Researcher: The binder covers a sheet of strands and its neighbouring loops on an ester cyclase from Bacteroidota.

The target sequence is MDTPTSTRTIIADFIENIWNKNRFETLDDYLHPEFIDHSLPASFPANQQGLKQWIQATSAAFEHQTGIEEQVTEGDTVMIKFTMQVRQIGVWRGIEPMGAEASVVGYRCFKVSDGKIREHWALLDGNSLENQLRNSTHGCKIQV

The starting minibinder is DEDDDEDEDEDEIIKRLRRSPKFKIFYKQMLAQFPDSGDPSPDDKQNFKAMIEILTSKIEKLEK

Backbone model:
């Protein structure tokens, strides 16, 4: 029996345990067997394995921590605004790691079915991240 | 109500989107944060387009 509170909790737990802590042994607790990710690069499969590979690639380029800033839930849809704090430890978009720290705002949309995430969309401000890494400067607030 | 088919402006669509506040805040924030200037990567452009489409579709369903 799913509830709106259960839906909100699964998203927060997914971010904390999978993205922040890389506890991939629990990935099946969050992702539906038919999970589809709509926002992975074409070189990754659009499924659970592709998402895992993408998070692993992110962790190879960055030490990172995601915090949820805002969450909106309606029906089967959850959308979050998040901030990802990073320290660059590997090459990213051709930028050599100089130990730069950055803060990037992004959004994720989830569709939840049977108490598990069935679909995912993501949008990260890659230009802001790229700019911060090249300038070795913490980002100023971006006008909204 | 579509009271103007003369393509007066996209402002009428935006006015309808303002009636669904749960998701409209995110829509406005995304439009302000991800302008065409700045030359985003092809993946970032595609992800922006996909996110706007899913968000717009959700807002339209809520207003019906």
């Amino acid at each position: 029996m799913d509830t709106p509170t259960s839906t909100r909790t699964i998203i927060a737990d997914f971010i904390e345990n999978i993205w922040n802590k890389n506890r991939f042994e629990t990935l099946d607790d969050y992702l539906h067997p038919e999970f589809i990710d709509h926002s992975l690069p074409a070189s990754f499969p659009a499924n659970q394995q592709g998402l895992k590979q993408w998070i692993q690639a992110t962790s190879a380029a960055f030490e990172h921590q995601t915090g949820i800033e805002e969450q909106v839930t309606e029906g089967d849809t959850v959308m979050i605004k998040f901030t990802m704090q990073v320290r660059q430890i590997g090459v990213w978009r051709g930028i050599e790691p100089m130990g730069a720290e950055a803060s990037v705002v992004g959004y994720r949309c989830f569709k939840v079915s049977d108490g598990k995430i069935r679909e995912h969309w993501a949008l990260l401000d890659g230009n802001s991240l790229e700019n911060q890494l090249r300038n070795s400067t913490h980002g100023c607030k971006i006008q909204v | 109500d579509e009271d103007d088919d003369e393509d007066e402006d996209e402002d009428e669509i935006i006015k309808r989107l303002r009636r669904s506040p749960k998701f409209k805040i995110f829509y406005k924030q995304m439009l302000a944060q991800f302008p065409d200037s700045g030359d985003p990567s092809p993946d970032d452009k595609q992800n922006f387009k996909a996110m706007i489409e899913i968000l717009t579709s959700k807002i339209e369903k809520l207003e019906k």

How does it sit there?

Modeller: Its second and third helices, and the loop between them, lie across target Met79, Tyr107, Trp121 and Leu123, with polar contacts around the rim. All structures and binding effects here are computed predictions, not experimental results.

Researcher: Every swap is in the binder. What does D44V do, in the third helix?

Modeller: It is predicted to weaken binding. Asp44 forms a salt bridge with target Arg93, while valine only grazes Leu123 and its neighbours. Losing the charge pair probably explains the drop.

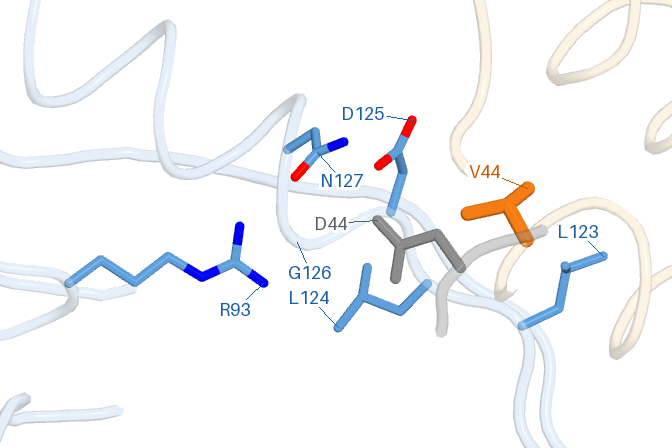
D44V near target Arg93 and Leu123, with the old side chain gray, the new one orange and target residues blue. These views use one predicted model apiece and draw its polar contacts as dashes; the discussion ignores those that don't recur across predictions.

Researcher: And N47D, a turn further along?

Modeller: Computed binding goes down sharply, and the candidate has no reliable placement. Asn47 hydrogen-bonds to the backbone of target Ser39. Aspartate has a similar shape, but it adds a charge and cannot donate a hydrogen bond, and either could matter.

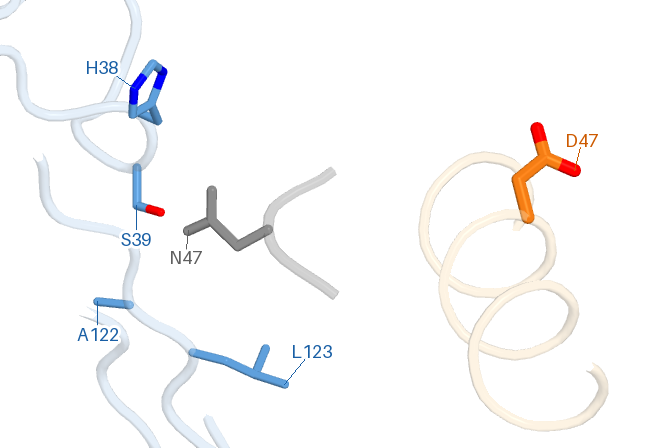
N47D overlaid on the earlier pose, beside target His38 and Ser39.

Researcher: What about F34I, in the connecting loop?

Modeller: That is expected to hurt. Phe34 lies against target Tyr107, Leu123, Leu124 and Asp125, whereas isoleucine reaches only Leu123. The patch seems to suit a broad ring.

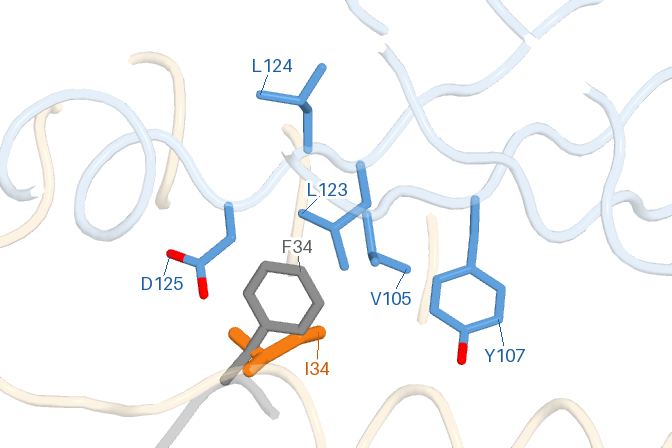
F34I with target Tyr107, Leu123, Leu124 and Asp125.

Researcher: How does L55N fare, in the third helix?

Modeller: It is predicted to bind far more weakly, with its position left uncertain. Leu55 rests on target Met79, a nonpolar partner that would offer a buried amide little in return for the water it sheds.

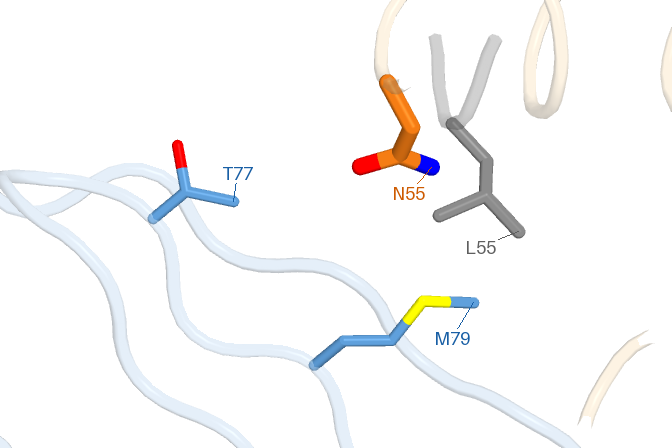
L55N overlaid on the earlier pose, near target Thr77 and Met79.

Researcher: And I54L, next door?

Modeller: Computed binding goes down. Leucine keeps isoleucine's contact with target Trp121 and adds Cys109, but binder Phe23 loses target Met79. Moving the branch point may disturb nearby packing.

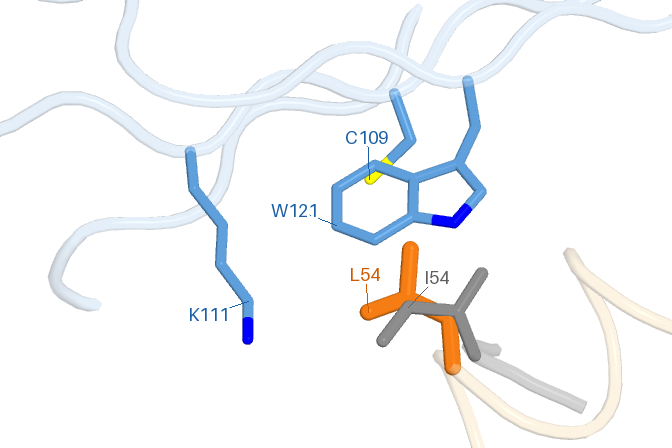
I54L with target Cys109, Lys111 and Trp121.

Researcher: Suppose F34Y, M51V and K58L come together.

Modeller: They are predicted to impair binding severely, and no dependable complex emerges. Phe34's ring gains a hydroxyl. In the third helix, Met51, which stretches across target Met79, Tyr107 and Trp121, is shortened, and Lys58 loses the charge that pairs with target Glu74. Any of these could be responsible.

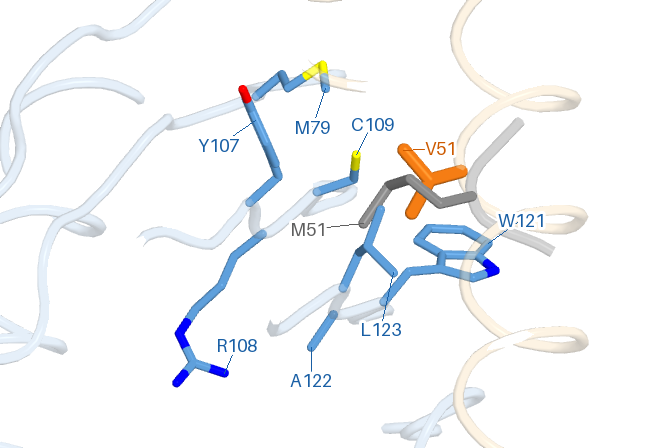
M51V among target Met79, Tyr107, Cys109 and Trp121.

Researcher: What about Q33F, N47F and I54L combined?

Modeller: This candidate is predicted to bind much more weakly, and its docking is unresolved. Gln33, in the loop, and Asn47 hydrogen-bond to the backbones of target Val105 and Ser39 respectively, which phenylalanine side chains cannot do. I54L is unfavorable alone, but the remaining blame cannot be divided.

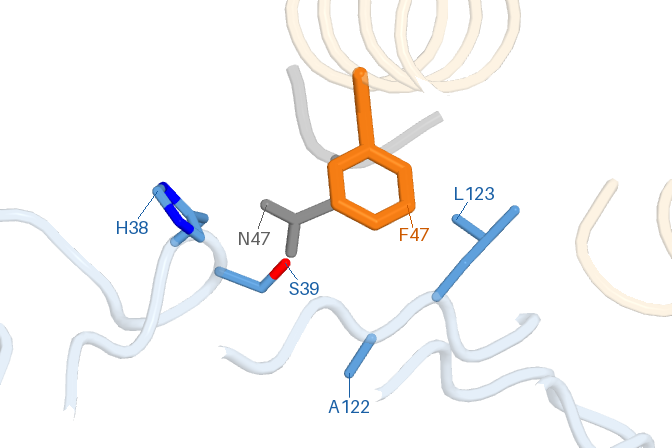
N47F overlaid on the earlier pose, near target Ser39 and Leu123.

Researcher: And D39V, in the loop?

Modeller: It is expected to hurt. Binder Asp39 only brushes target Asn127, and valine has no lasting partner. Binder Met51 also loses target Cys109, though the contacts give no clear cause.

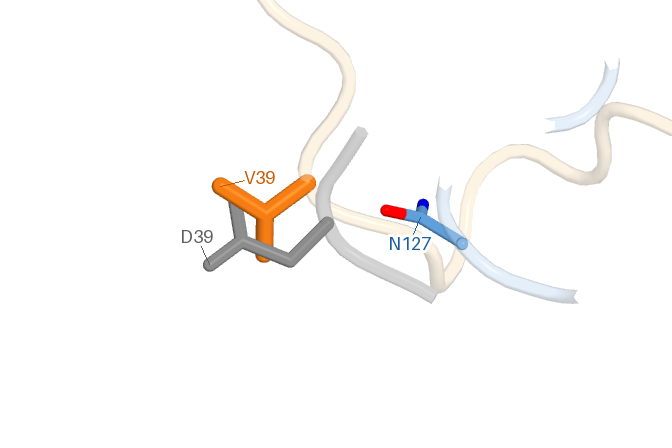
D39V beside target Asn127.

Researcher: What does M51K do?

Modeller: Computed binding falls steeply, with no trustworthy pose. Met51 sits amid target Met79, Tyr107, Cys109 and Trp121. Lysine is similarly long and flexible, but would probably bury a charge on this largely nonpolar surface.

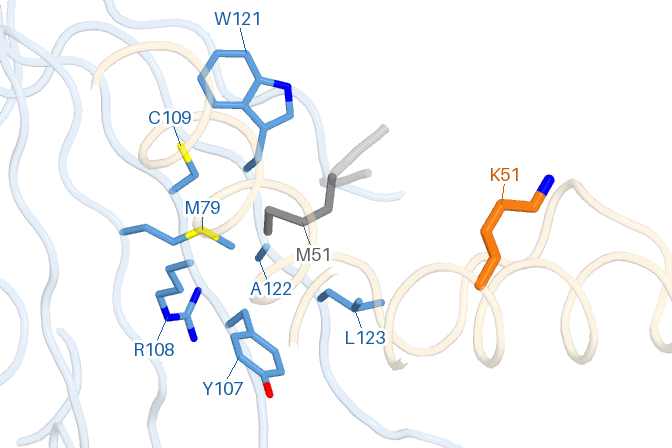
M51K overlaid on the earlier pose, among target Met79, Tyr107 and Trp121.

Researcher: And S20R, in the loop before the second helix?

Modeller: It is predicted to improve binding, so this candidate becomes the working design. Neither serine nor arginine holds a steady target contact here, so the gain may be indirect. Binder Phe23 picks up target Thr77 and binder Ile54 picks up Cys109, while some contacts with target Glu74 disappear.

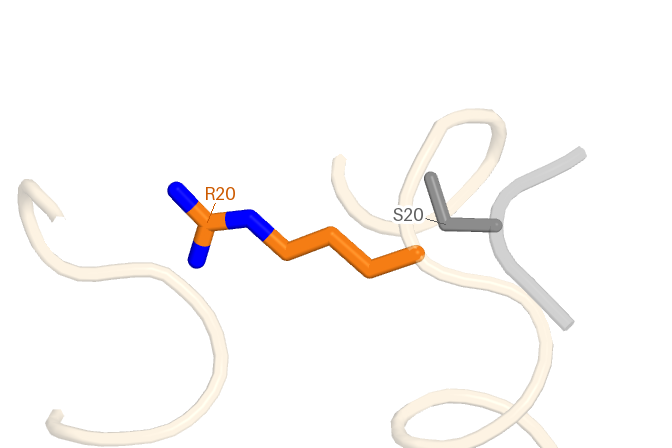
S20R, with no target residue close enough to be drawn.

Researcher: On that background, what about Q33L?

Modeller: The swap is predicted to weaken binding. Gln33 hydrogen-bonds to target Tyr107, Asp125 and the Val105 backbone, while leucine merely leans on Tyr107. Binder Phe34 also loses some packing. This site appears to favor a polar tip.

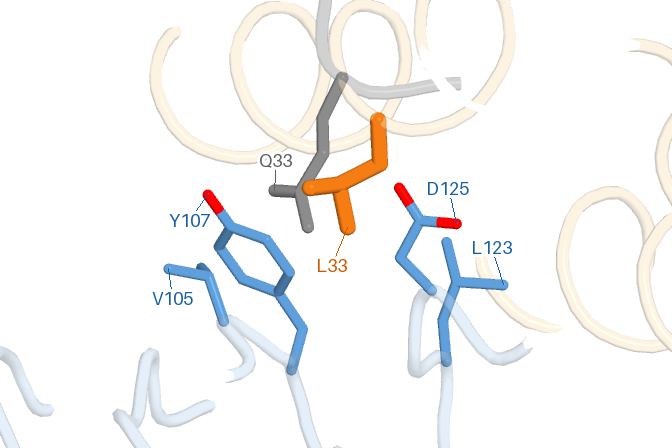
Q33L with target Val105, Tyr107 and Asp125.

Researcher: And K22A, in the second helix?

Modeller: It is expected to hurt considerably. Alanine still touches target Val72, as lysine does, and binder Arg20 gains a salt bridge with target Glu74. Backbone hydrogen bonds to target Asn127 and Lys111 vanish elsewhere, but the size of the loss is hard to explain from contacts.

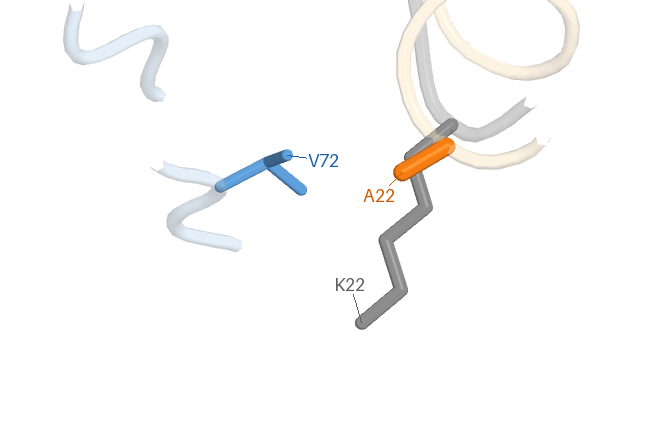
K22A beside target Val72.

Researcher: How about N47G?

Modeller: Computed binding goes down a long way. Asn47 rests against target Ser39 in the working design, whereas glycine gives that up and scarcely reaches Leu123. Binder Phe23 and Phe34 also lose packing. Glycine may both leave a gap and loosen the helix.

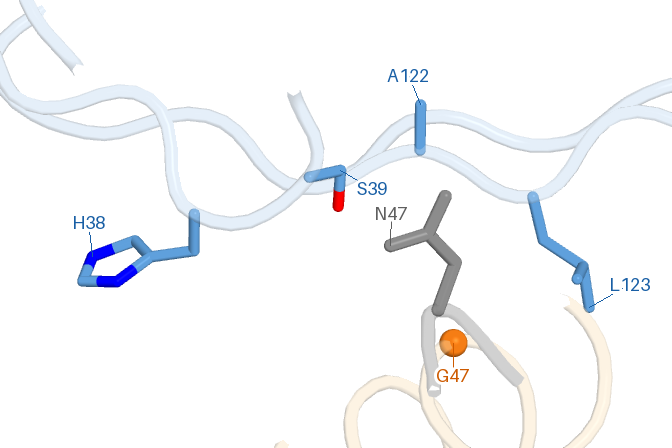
N47G near target Ser39 and Leu123.

Researcher: What happens with Q29E, M51L and E60K together?

Modeller: They are predicted to strengthen binding, and all are carried forward. In the second helix, Glu29 replaces glutamine's hydrogen bond to target Lys81 with a salt bridge. Leu51 touches the sheet more lightly than methionine does. Late in the third helix, Lys60 drops glutamate's backbone bonding with target Asp76, while binder Lys58 gains a salt bridge to that residue. Better charge matching is plausible, but no single swap can take the credit.

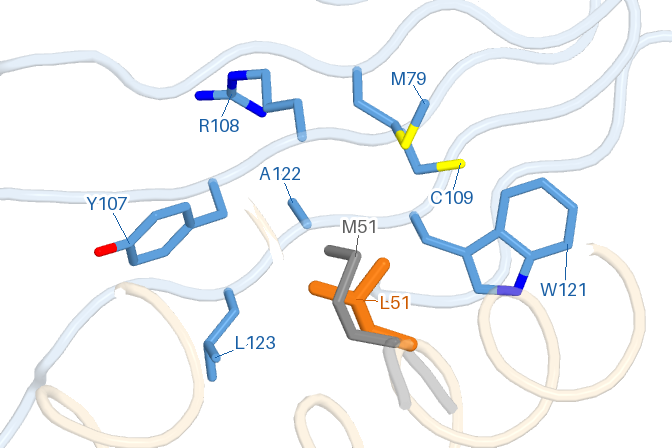
M51L with target Tyr107, Cys109, Trp121 and Leu123.

Researcher: And K22R, F26E and L51M as a set?

Modeller: That is predicted to impair binding greatly, leaving the binder's placement in doubt. Lys22, lightly touching target Glu70 and Val72, grows bulkier, and position 51 returns to methionine. In the second helix, Phe26 covers target Val72, Met79, Ile80 and Tyr107, an unpromising place for glutamate's charge. That makes F26E a suspect, though it is not isolated.

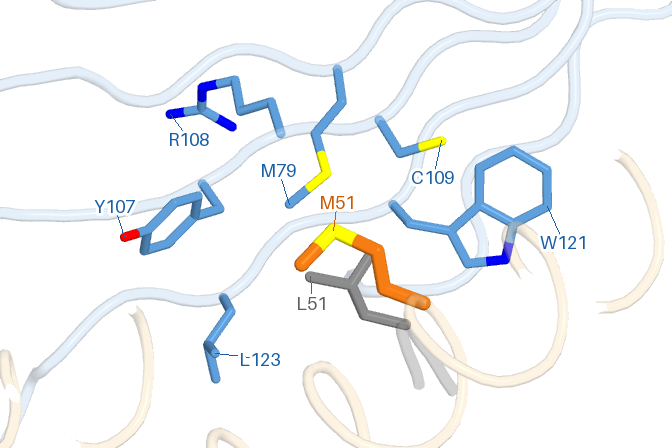
L51M with target Met79, Tyr107 and Trp121.

Researcher: What does S41N do, in the loop?

Modeller: It is predicted to bind much more weakly. Serine just skims target Asn127, while asparagine lies against Arg93. Binder Ile54 loses target Lys111, and binder Lys58 loses contacts with Glu74. The larger side chain may shift the third helix, though that is uncertain.

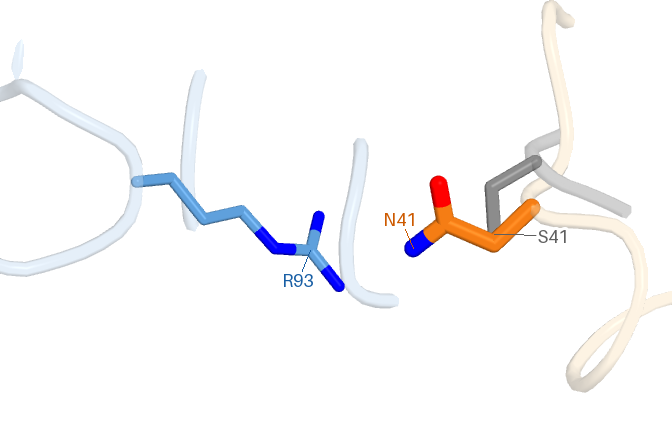
S41N beside target Arg93.

Researcher: And M30V, in the second helix?

Modeller: Computed binding goes up, and Val30 joins the working design. Both residues rest on target Tyr107, but with valine, binder Glu29 also hydrogen-bonds to Tyr107 and settles against it and Lys81. The shorter side chain may make room for its neighbour.

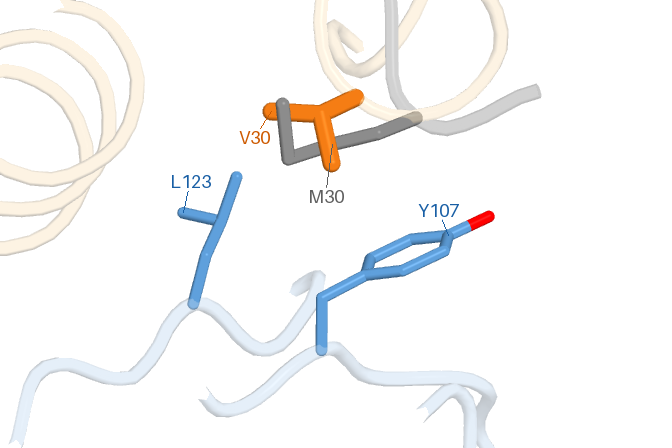
M30V with target Tyr107 and Leu123.

Researcher: How does N47P fare?

Modeller: It is expected to hurt badly, and no convincing arrangement emerges. Proline cannot make asparagine's hydrogen bond to the target Ser39 backbone, and may distort the helix. Aspartate, glycine and proline all lack that side-chain amide, suggesting its shape and bonding matter.

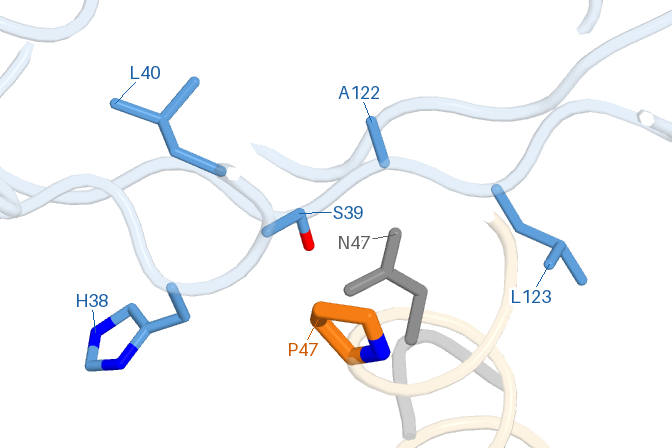
N47P overlaid on the earlier pose, near target His38, Ser39 and Leu40.

Researcher: And Y27A, in the second helix?

Modeller: It is predicted to weaken binding greatly. Tyr27 has no persistent target contact, and alanine only grazes target Met79. Yet binder Gln33 loses target Tyr107 and Leu123, and binder Asp44 loses its hydrogen bond to the target Gly126 backbone. The ring may brace the binder's own fold.

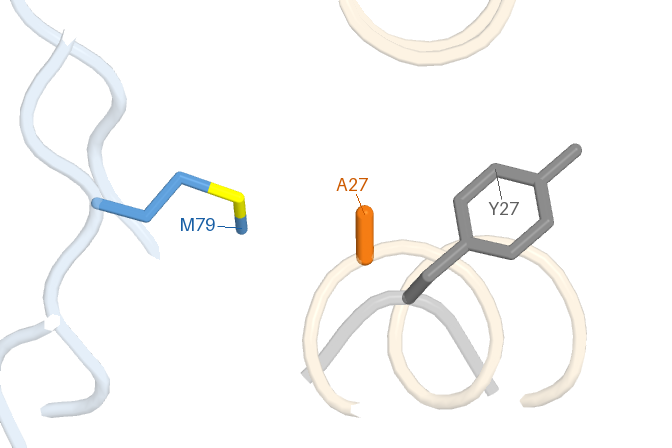
Y27A near target Met79.

Researcher: Which design comes out best overall?

Modeller: The one carrying S20R, Q29E, M30V, M51L and E60K. It is predicted to bind far more tightly than the start, with a confidently modelled interface in which Arg20 now forms a salt bridge with target Glu74.

Its sequence is DEDDDEDEDEDEIIKRLRRRPKFKIFYKEVLAQFPDSGDPSPDDKQNFKALIEILTSKIKKLEK

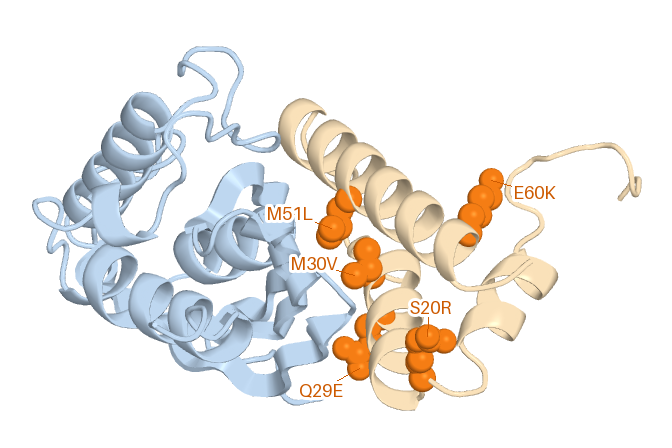
The final complex, with the target pale blue, the binder pale orange and side chains that differ from the start as orange spheres.

Researcher: So what does this target want from a binder?

Modeller: The predictions favor a nonpolar centre over target Met79, Tyr107, Trp121 and Leu123. The binder supplies it through rings at Phe23, Phe26 and Phe48, compact Val30, leucine or methionine at 51, Ile54 and Leu55.

Around that, they favor matched charges: binder Arg20, Lys22, Glu29, Asp44 and Lys58 face target Glu74, Glu70, Lys81, Arg93 and Asp76, respectively. Amides suit binder positions 33 and 47, bonding to target Tyr107 and the Ser39 backbone.

They disfavor charged or polar groups in the centre, replacing Asn47, and trimming Lys22 or Phe34. Binder Tyr27, Asp39 and Ser41 also appear worth keeping, even though they touch the target little or not at all.